The target was a bacterial protein annotated as a transporter, possibly a single domain of it. Its site combined a loop region near the N terminus with the faces of neighboring helices, and the binder was a 120-residue nanobody.

Target sequence: MEQQSKDPLHGKRLDAILEELVEYYNGFEKLGEQINIKCFTDNPSISSSLKFLRKTPWARTKVESLYLFVLRQKKRDKGN

Starting nanobody: QWQLVESGGGLVQAGGSLRLSCTASGFTVSDYVMAWYRQTAGNEREWVAFIDANDYADYAKSVKGRFTISRDNAKNTVYLQMNSLKPEDTAVYYCATRDYDGDDRIKLHWGQGTPVTVSS

The two are predicted to dock like this:
């Protein structure tokens, strides 16, 4: 009842978002299929991806939008 | 430099409507998650709505069904259409976009705000 009265990205760190996405997709290979960028496909790591995302707003926004989609999917799976 | 400029606020009777505008410069609104927040005196800013880079929108429970966020890419502008306004909607409304501080926390960049007063 009291969920969703806040911005779903509220207080979320970029590293936490990335870690949750990597877990949801079981690795960078599947994550790279969702967002086809080199930091996810070419020798990926959390650290190297964060370096790229910190300075690349368009890529960061794709990551944020995918995270919002994942939250919706998790909510659907639990609430249905 | 990035600028966000809100407009369209004012005084309106309960049950009325207003459309707020937020025009951006220095970046393209369609490449960012854009949001509206509002603040009443003595309170923290509260989230109202977002629109993501794929045009998916969502809303705080208190405004869902009454407010609509949208984007006009040609004008680099985000809107908040507010219908069926209530006195409880009285606040200063802020347009925001997301950035990160040096610790990767989400940090919002704000416009100056546009005040909305809903009288009964």
């Amino acid at each position: 009842m009291e969920q969703q009265s806040k911005d779903p990205l509220h207080g979320k760190r970029l590293d936490a978002i990335l870690e949750e996405l990597v877990e949801y997709y079981n690795g960078f290979e599947k994550l790279g299929e969702q967002i086809n960028i080199k930091c996810f496909t070419d020798n990926p790591s959390i650290s190297s991806s964060l370096k790229f995302l910190r300075k690349t707003p368009w890529a960061r926004t794709k990551v944020e939008s995918l995270y919002l989609f994942v939250l919706r999917q998790k909510k659907r799976d639990k609430g249905n | 430099q990035w600028q966000l400029v809100e407009s369209g606020g004012g005084l309106v009777q309960a049950g009325g409507s207003l459309r707020l505008s937020c025009t951006a410069s220095g970046f393209t609104v369609s490449d960012y998650v854009m949001a509206w927040y509002r603040q009443t005196a003595g309170n923290e800013r509260e989230w109202v709505a977002f629109i993501d880079a794929n045009d998916y929108a969502d809303y705080a429970k208190s405004v869902k069904g009454r407010f609509t966020i949208s984007r006009d890419n040609a004008k680099n502008t985000v809107y908040l259409q507010m219908n069926s306004l209530k006195p409880e909607d009285t606040a200063v409304y802020y347009c925001a976009t997301r950035d990160y501080d040096g610790d990767d926390r989400i940090k919002l960049h704000w416009g100056q705000g546009t005040p909305v007063t809903v009288s009964s």

All structures and binding effects described here were computed, and none was measured. Numbering runs sequentially along each chain, without an antibody scheme.

At the start, the binder's W47 and F50 lay against the target's loop around P8, while its Y37 and R98 engaged target D7. CDR1 and CDR2 followed the target helix from P57 to R72. In CDR3, Y100 sat among target L14, R60 and E64, and the backbone of D104 and I106 paired with that of target L14 and K12.

D31->G with R105->L, compared with the starting design, was predicted to reduce affinity. In CDR1, D31 had made a backbone hydrogen bond to target T61, and in CDR3, R105 had rested against target R13 despite their shared charge. The variant could not be placed reliably, and neither swap could be blamed alone.

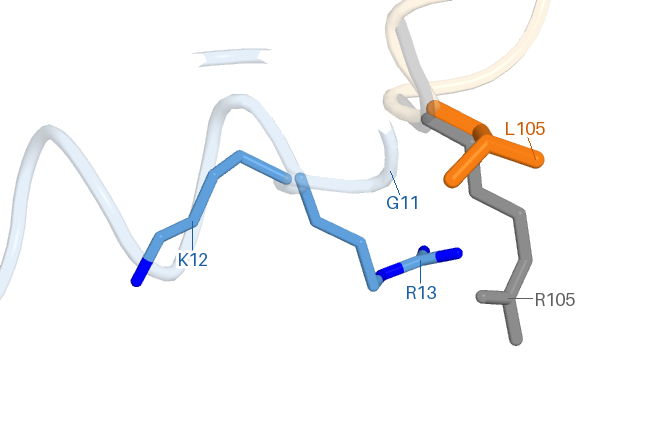
R105->L is shown near target G11, K12 and R13, with the old side chain gray, the new one orange and the target's residues blue. In every panel, a dashed line is a polar contact in that particular model; the text follows the consensus of the predictions, so the two can differ.

For D58->A in CDR2, the predicted verdict was neutral. Neither side chain kept a steady hold on the target. Elsewhere, binder W47 traded target D7 and P8 for Q3, binder Y37 lost its hydrogen bond, and binder R105 gained one to target G11. The swap was not kept.

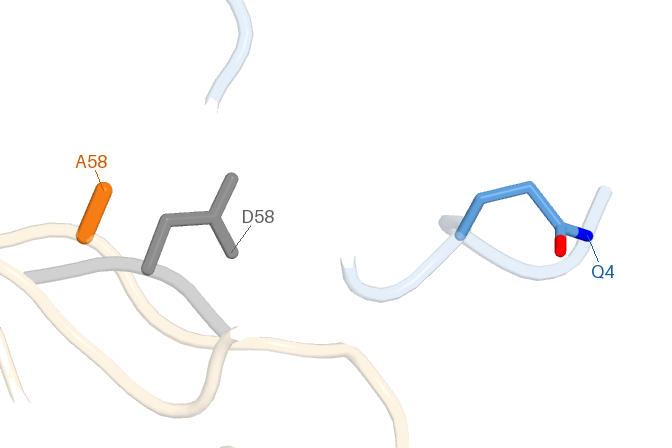
D58->A is shown with target Q4.

The change of D52->Y with D104->Q hurt predicted binding. D52 in CDR2 had touched target S65, while D104 had lain against target L14 and formed a salt bridge with target R54. No dependable complex emerged, so crowding at 52 and loss of the charge pair remained only possible causes.

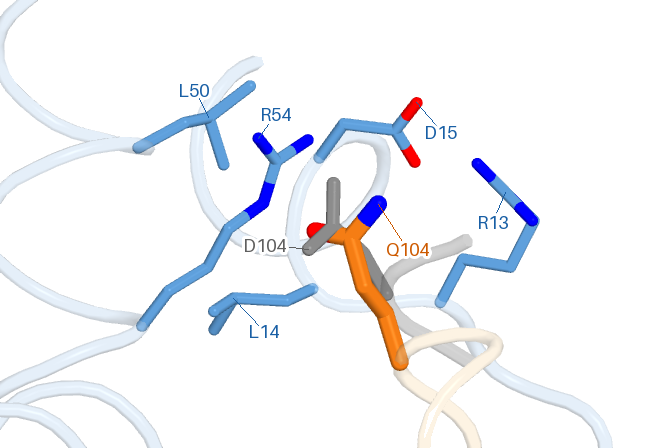
D104->Q is shown among target L14, D15, L50 and R54.

Y56->Q with Y100->E in the binder was expected to lower affinity. Y56 in CDR2 had leaned on target R72, and Y100 had covered target L14 and R60 while hydrogen bonding to E64. The new arrangement was uncertain, though a glutamate would plausibly fill less space and repel target E64.

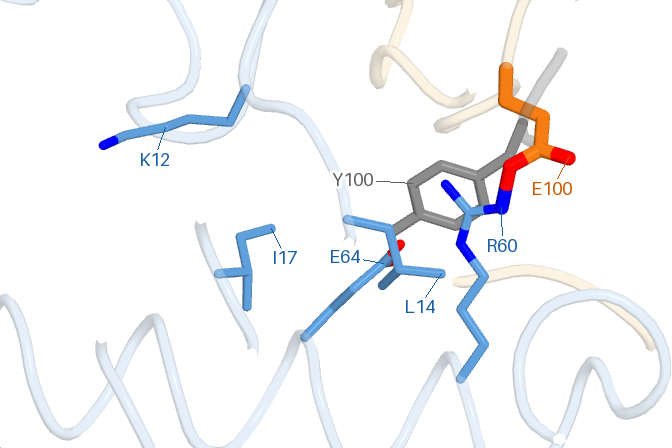
Y100->E is shown among target L14, I17, R60 and E64.

Under D104->Y, predicted affinity went down. Tyrosine could not reproduce the aspartate's salt bridge with target R54, but with no trustworthy model of the complex, it was unclear whether charge or the fit of the new side chain mattered.

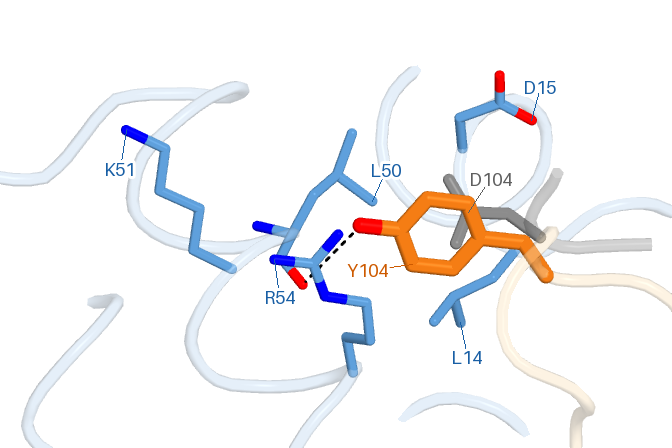
D104->Y is shown with target L14, D15, L50, K51 and R54.

R105->D was expected to weaken binding. It replaced a positive charge beside target R13 with a negative one, which looked attractive on paper, yet the binder no longer settled convincingly on the target. Arginines can stack their flat ends together, so the old contact may have been worth more than the repulsion cost.

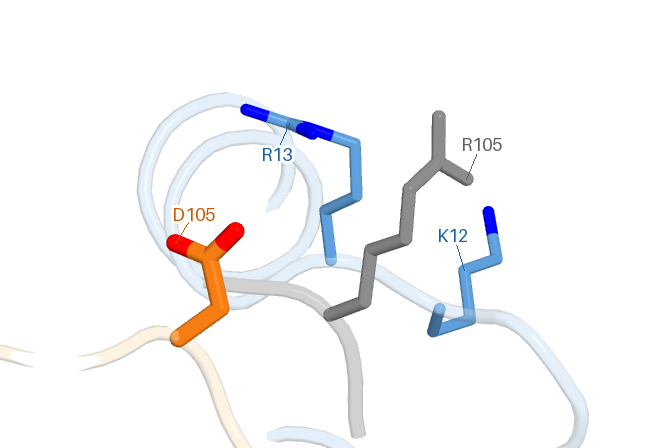
R105->D is shown near target K12 and R13, with the variant laid onto the earlier design's pose.

G102->E in CDR3, compared with the best design so far (still the starting one), was predicted to enhance affinity. Glycine had made no lasting contact, and glutamate only grazed target R54, while binder D104 gained contact with target D15. Attraction to the arginine or a stiffer loop might have helped, but the contacts explained little. This swap was carried forward.

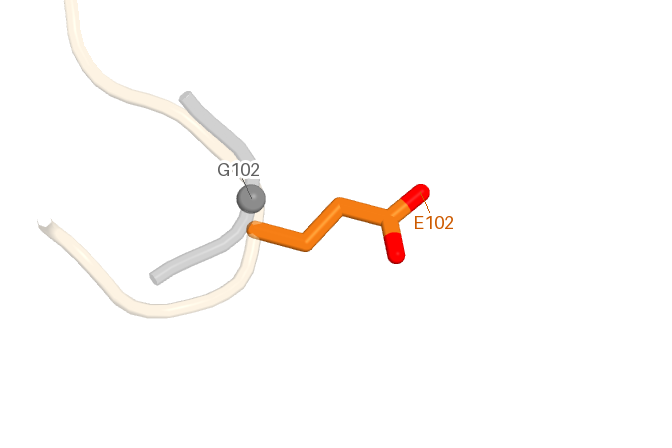
G102->E is shown with no target residue close enough to draw.

For Y100->W with I106->H, the predicted verdict was strongly unfavorable. Y100 had hydrogen bonded to target E64, and I106, further along CDR3, had lain against target G11 and K12. The new contacts could not be established. A larger ring without the hydroxyl, a more polar residue against the loop, or both could have been responsible.

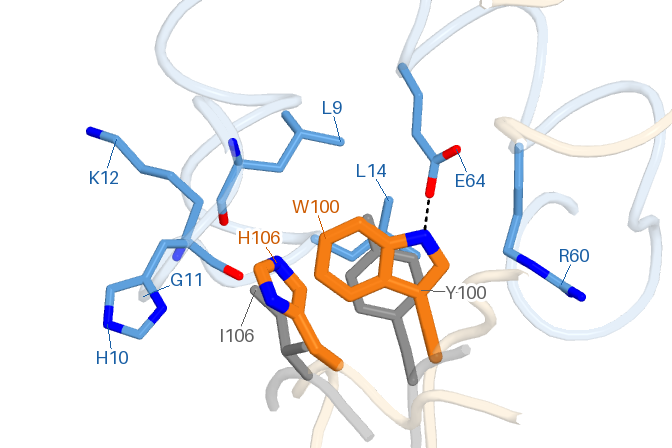
Y100->W and I106->H are shown with target L9, G11, K12, L14, R60 and E64.

The change of V33->I with D58->F helped predicted binding. In CDR1, I33 kept valine's contact with target E64, while F58 reached target P8 and L68, which aspartate had not held. Binder F50 also spread onto target D7 and L9, although binder Y37 and I106 lost contacts. Covering a nonpolar patch with a ring was a plausible benefit, but the swaps were not tested separately. Both joined E102 in the best design so far.

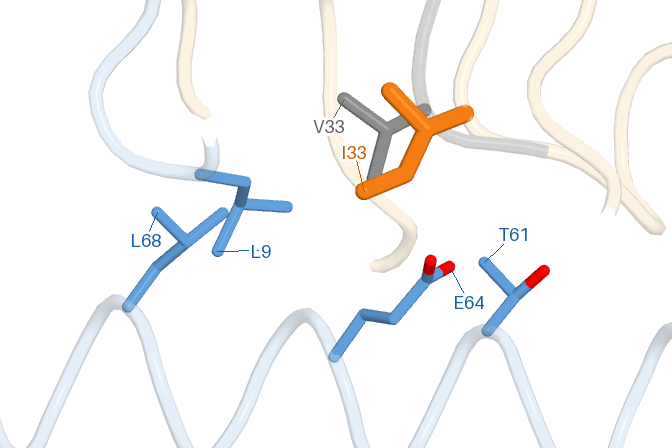
V33->I is shown with target L9, T61, E64 and L68.

D103->Q in the binder's CDR3 was expected to leave affinity intact. Both residues made the same backbone hydrogen bond with target R13, which suggested that the side chain mattered little. D103 was retained.

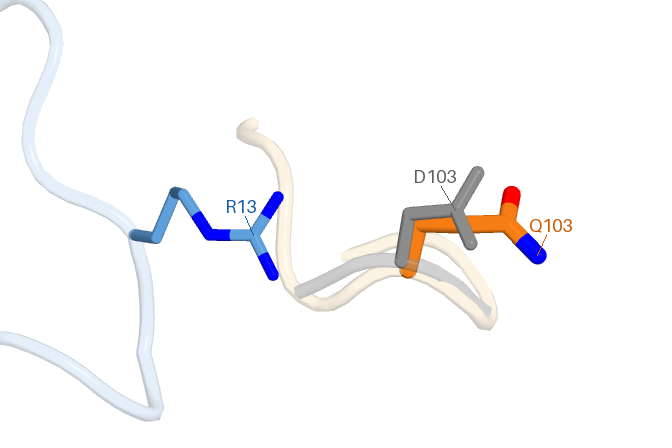
D103->Q is shown beside target R13.

Under F50->R with F58->L, predicted affinity fell sharply. Both CDR2 rings had covered target P8 and L68. R50 gained a salt bridge with target D7 but left P8 and L9, and binder R98 lost its own bridge to that aspartate. L58 touched target Q4 and P8 but no longer L68. The design seemed to have given up nonpolar coverage merely to exchange one charge pair for another.

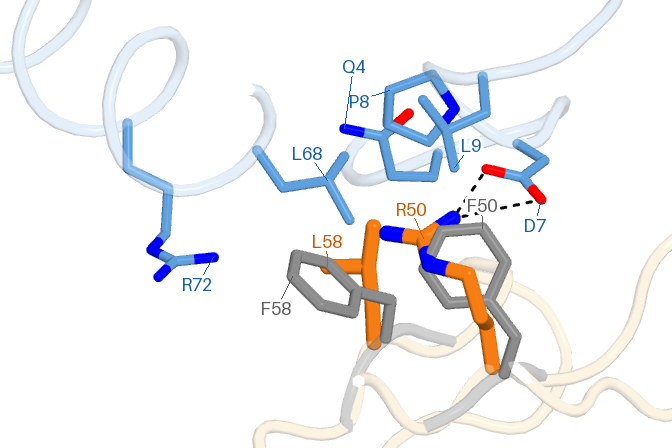
F50->R and F58->L are shown with target Q4, D7, P8, L9, L68 and R72.

Y32->A with F50->Y was expected to weaken binding greatly. In CDR1, alanine lost the ring's contact with target P57 and only brushed T61. Y50 gained a hydrogen bond to target D7 but left L68, while binder F58 lost target P8 and binder R98 lost its bridge to D7. The added polar contact apparently did not repay these losses.

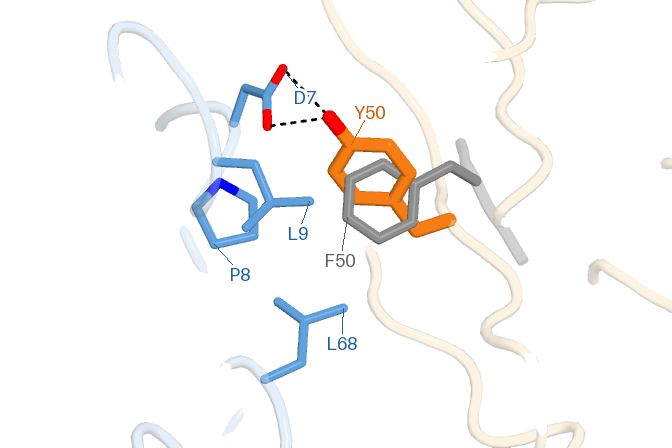
F50->Y is shown with target D7, P8, L9 and L68.

Y32->I, compared with the best design so far, was predicted to reduce affinity. Isoleucine gave up target P57 and scarcely reached T61. Binder W2 picked up the proline without rescuing the design. Aromatic faces pack well against proline, which suggested that this position needed a ring more than hydrophobicity alone.

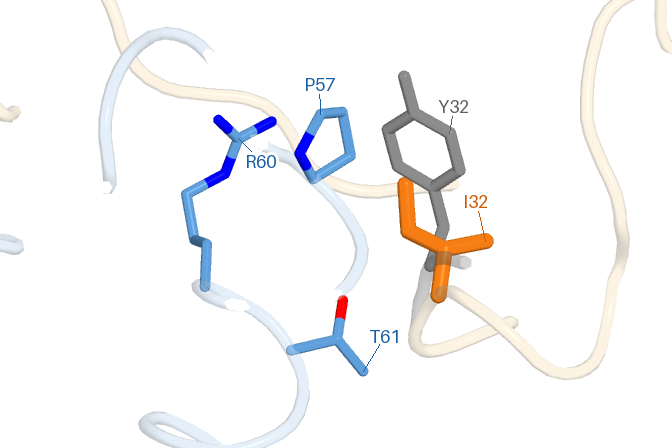
Y32->I is shown with target P57, R60 and T61.

For A53->I in CDR2, the predicted verdict was unfavorable. Isoleucine kept alanine's contact with target T61 and its backbone hydrogen bond to S65, and added contact with target K62. The contacts did not explain the decline, though a branched side chain may have been too bulky so near the helix.

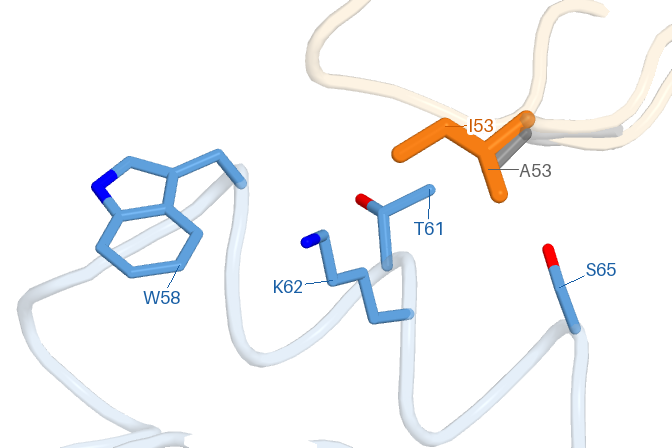
A53->I is shown with target W58, T61, K62 and S65.

The change of I33->K with Y100->F badly hurt predicted binding. Both old residues had touched target E64, and the variant had no reliable placement. Phenylalanine lacked the hydroxyl for bonding to that glutamate, while lysine, despite its complementary charge, may have been costly to bury. Their effects could not be separated.

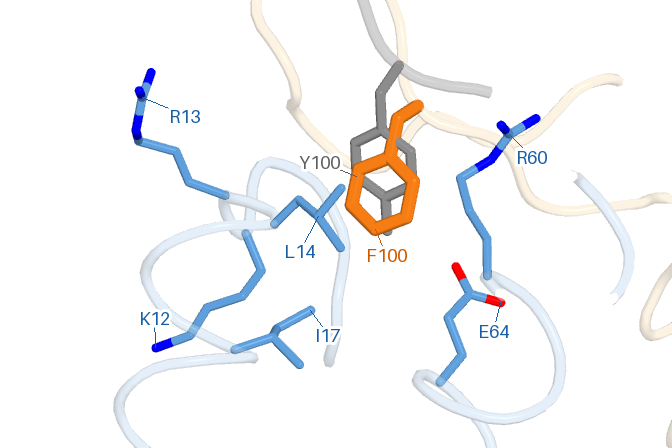
Y100->F is shown among target L14, I17, R60 and E64.

I33->Y with Y100->T in the binder was expected to lower affinity steeply. Both positions lost target E64, leaving Y33 just skimming target T61 and T100 just skimming target R60. The binder shifted, and its W47 came away from target K6, D7 and P8. A ring at 33 apparently could not stand in for the one removed from 100.

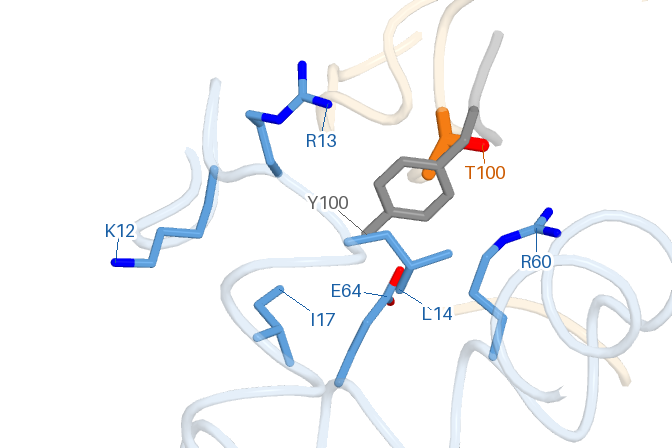
Y100->T is shown among target L14, I17, R60 and E64.

Under D104->F, predicted affinity held steady. Phenylalanine kept the backbone pairing with target L14. It lost the salt bridge to target R54, but packed against that residue and L50 and removed a like charge beside target D15, perhaps an even trade. The contacts did not explain why tyrosine had fared worse, though that swap was made in an earlier design. D104 stayed.

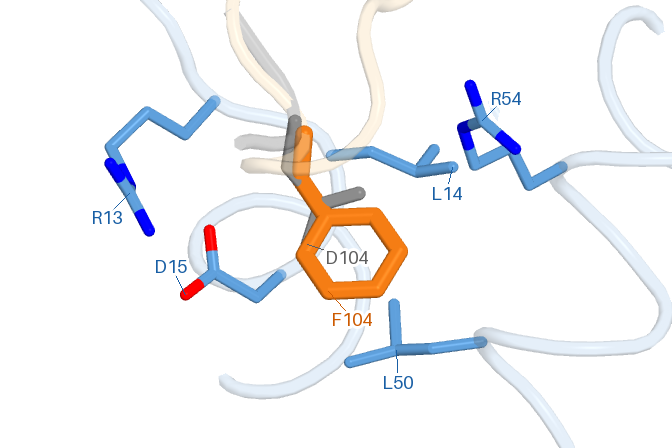
D104->F is shown with target L14, D15, L50 and R54.

F50->V with Y56->H was expected to weaken binding. Where F50 had spanned target D7, P8, L9 and L68, valine reached only P8, and binder F58 slipped off that proline. Histidine lost tyrosine's by then faint contact with target R72. Reduced coverage at 50 seemed the likelier cause, but it was not isolated.

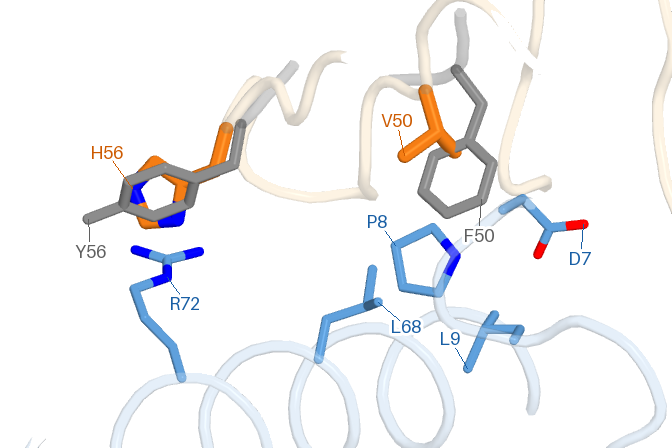
F50->V and Y56->H are shown with target D7, P8, L9, L68 and R72.

A53->G with R98->Q, compared with the best design so far, was predicted to enhance affinity. Glycine kept the backbone hydrogen bond to target S65 but left T61. In CDR3, glutamine gave up salt bridges to target D7 and E64 and only lightly met D7 and L9. Meanwhile, binder D31, D52 and I106 gained packing against target P57, L68 and L9, respectively. Smaller side chains may have let the surfaces settle together, though neither swap could take the credit alone. Both were kept.

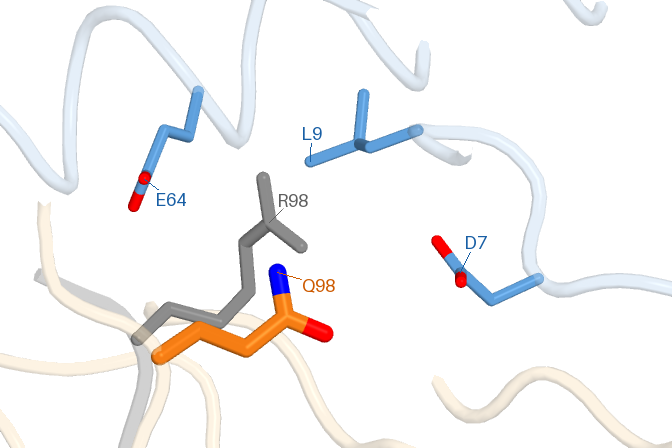
R98->Q is shown with target D7, L9 and E64.

The best design overall carried V33->I, A53->G, D58->F, R98->Q and G102->E. It was predicted to bind far better than the start, and its interface was modelled with confidence.

Final nanobody: QWQLVESGGGLVQAGGSLRLSCTASGFTVSDYIMAWYRQTAGNEREWVAFIDGNDYAFYAKSVKGRFTISRDNAKNTVYLQMNSLKPEDTAVYYCATQDYDEDDRIKLHWGQGTPVTVSS

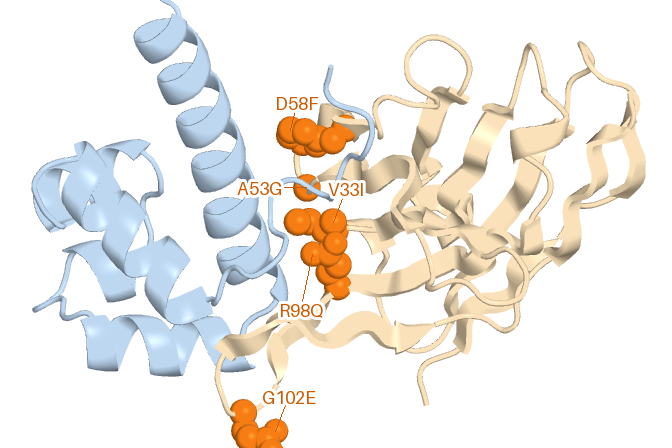
The whole final complex is shown with the target pale blue, the binder pale orange and the side chains that differ from the start as orange spheres.

Taken together, the predictions favored a binder that laid aromatic rings over the target's prolines and leucines. The binder's W47, F50 and F58 surrounded target P8, the two phenylalanines also covered target L68, and binder Y32 lay on target P57. Binder Y100 combined packing on target L14 and R60 with a hydrogen bond to E64. Every design that replaced F50 or Y100 fared worse, although each also carried a second swap.

Around these rings, the favored binder had isoleucine at 33, a very small residue at 53, glutamine at 98, glutamate at 102 and arginine at 105. Its positions 103 and 104 held target R13 and L14 through backbone hydrogen bonds and allowed some variation, with glutamine tolerated at 103 and phenylalanine, though not tyrosine, at 104. The predictions argued against trimming the interface rings, adding bulk at 53, or choosing a residue for its complementary charge at the expense of existing packing.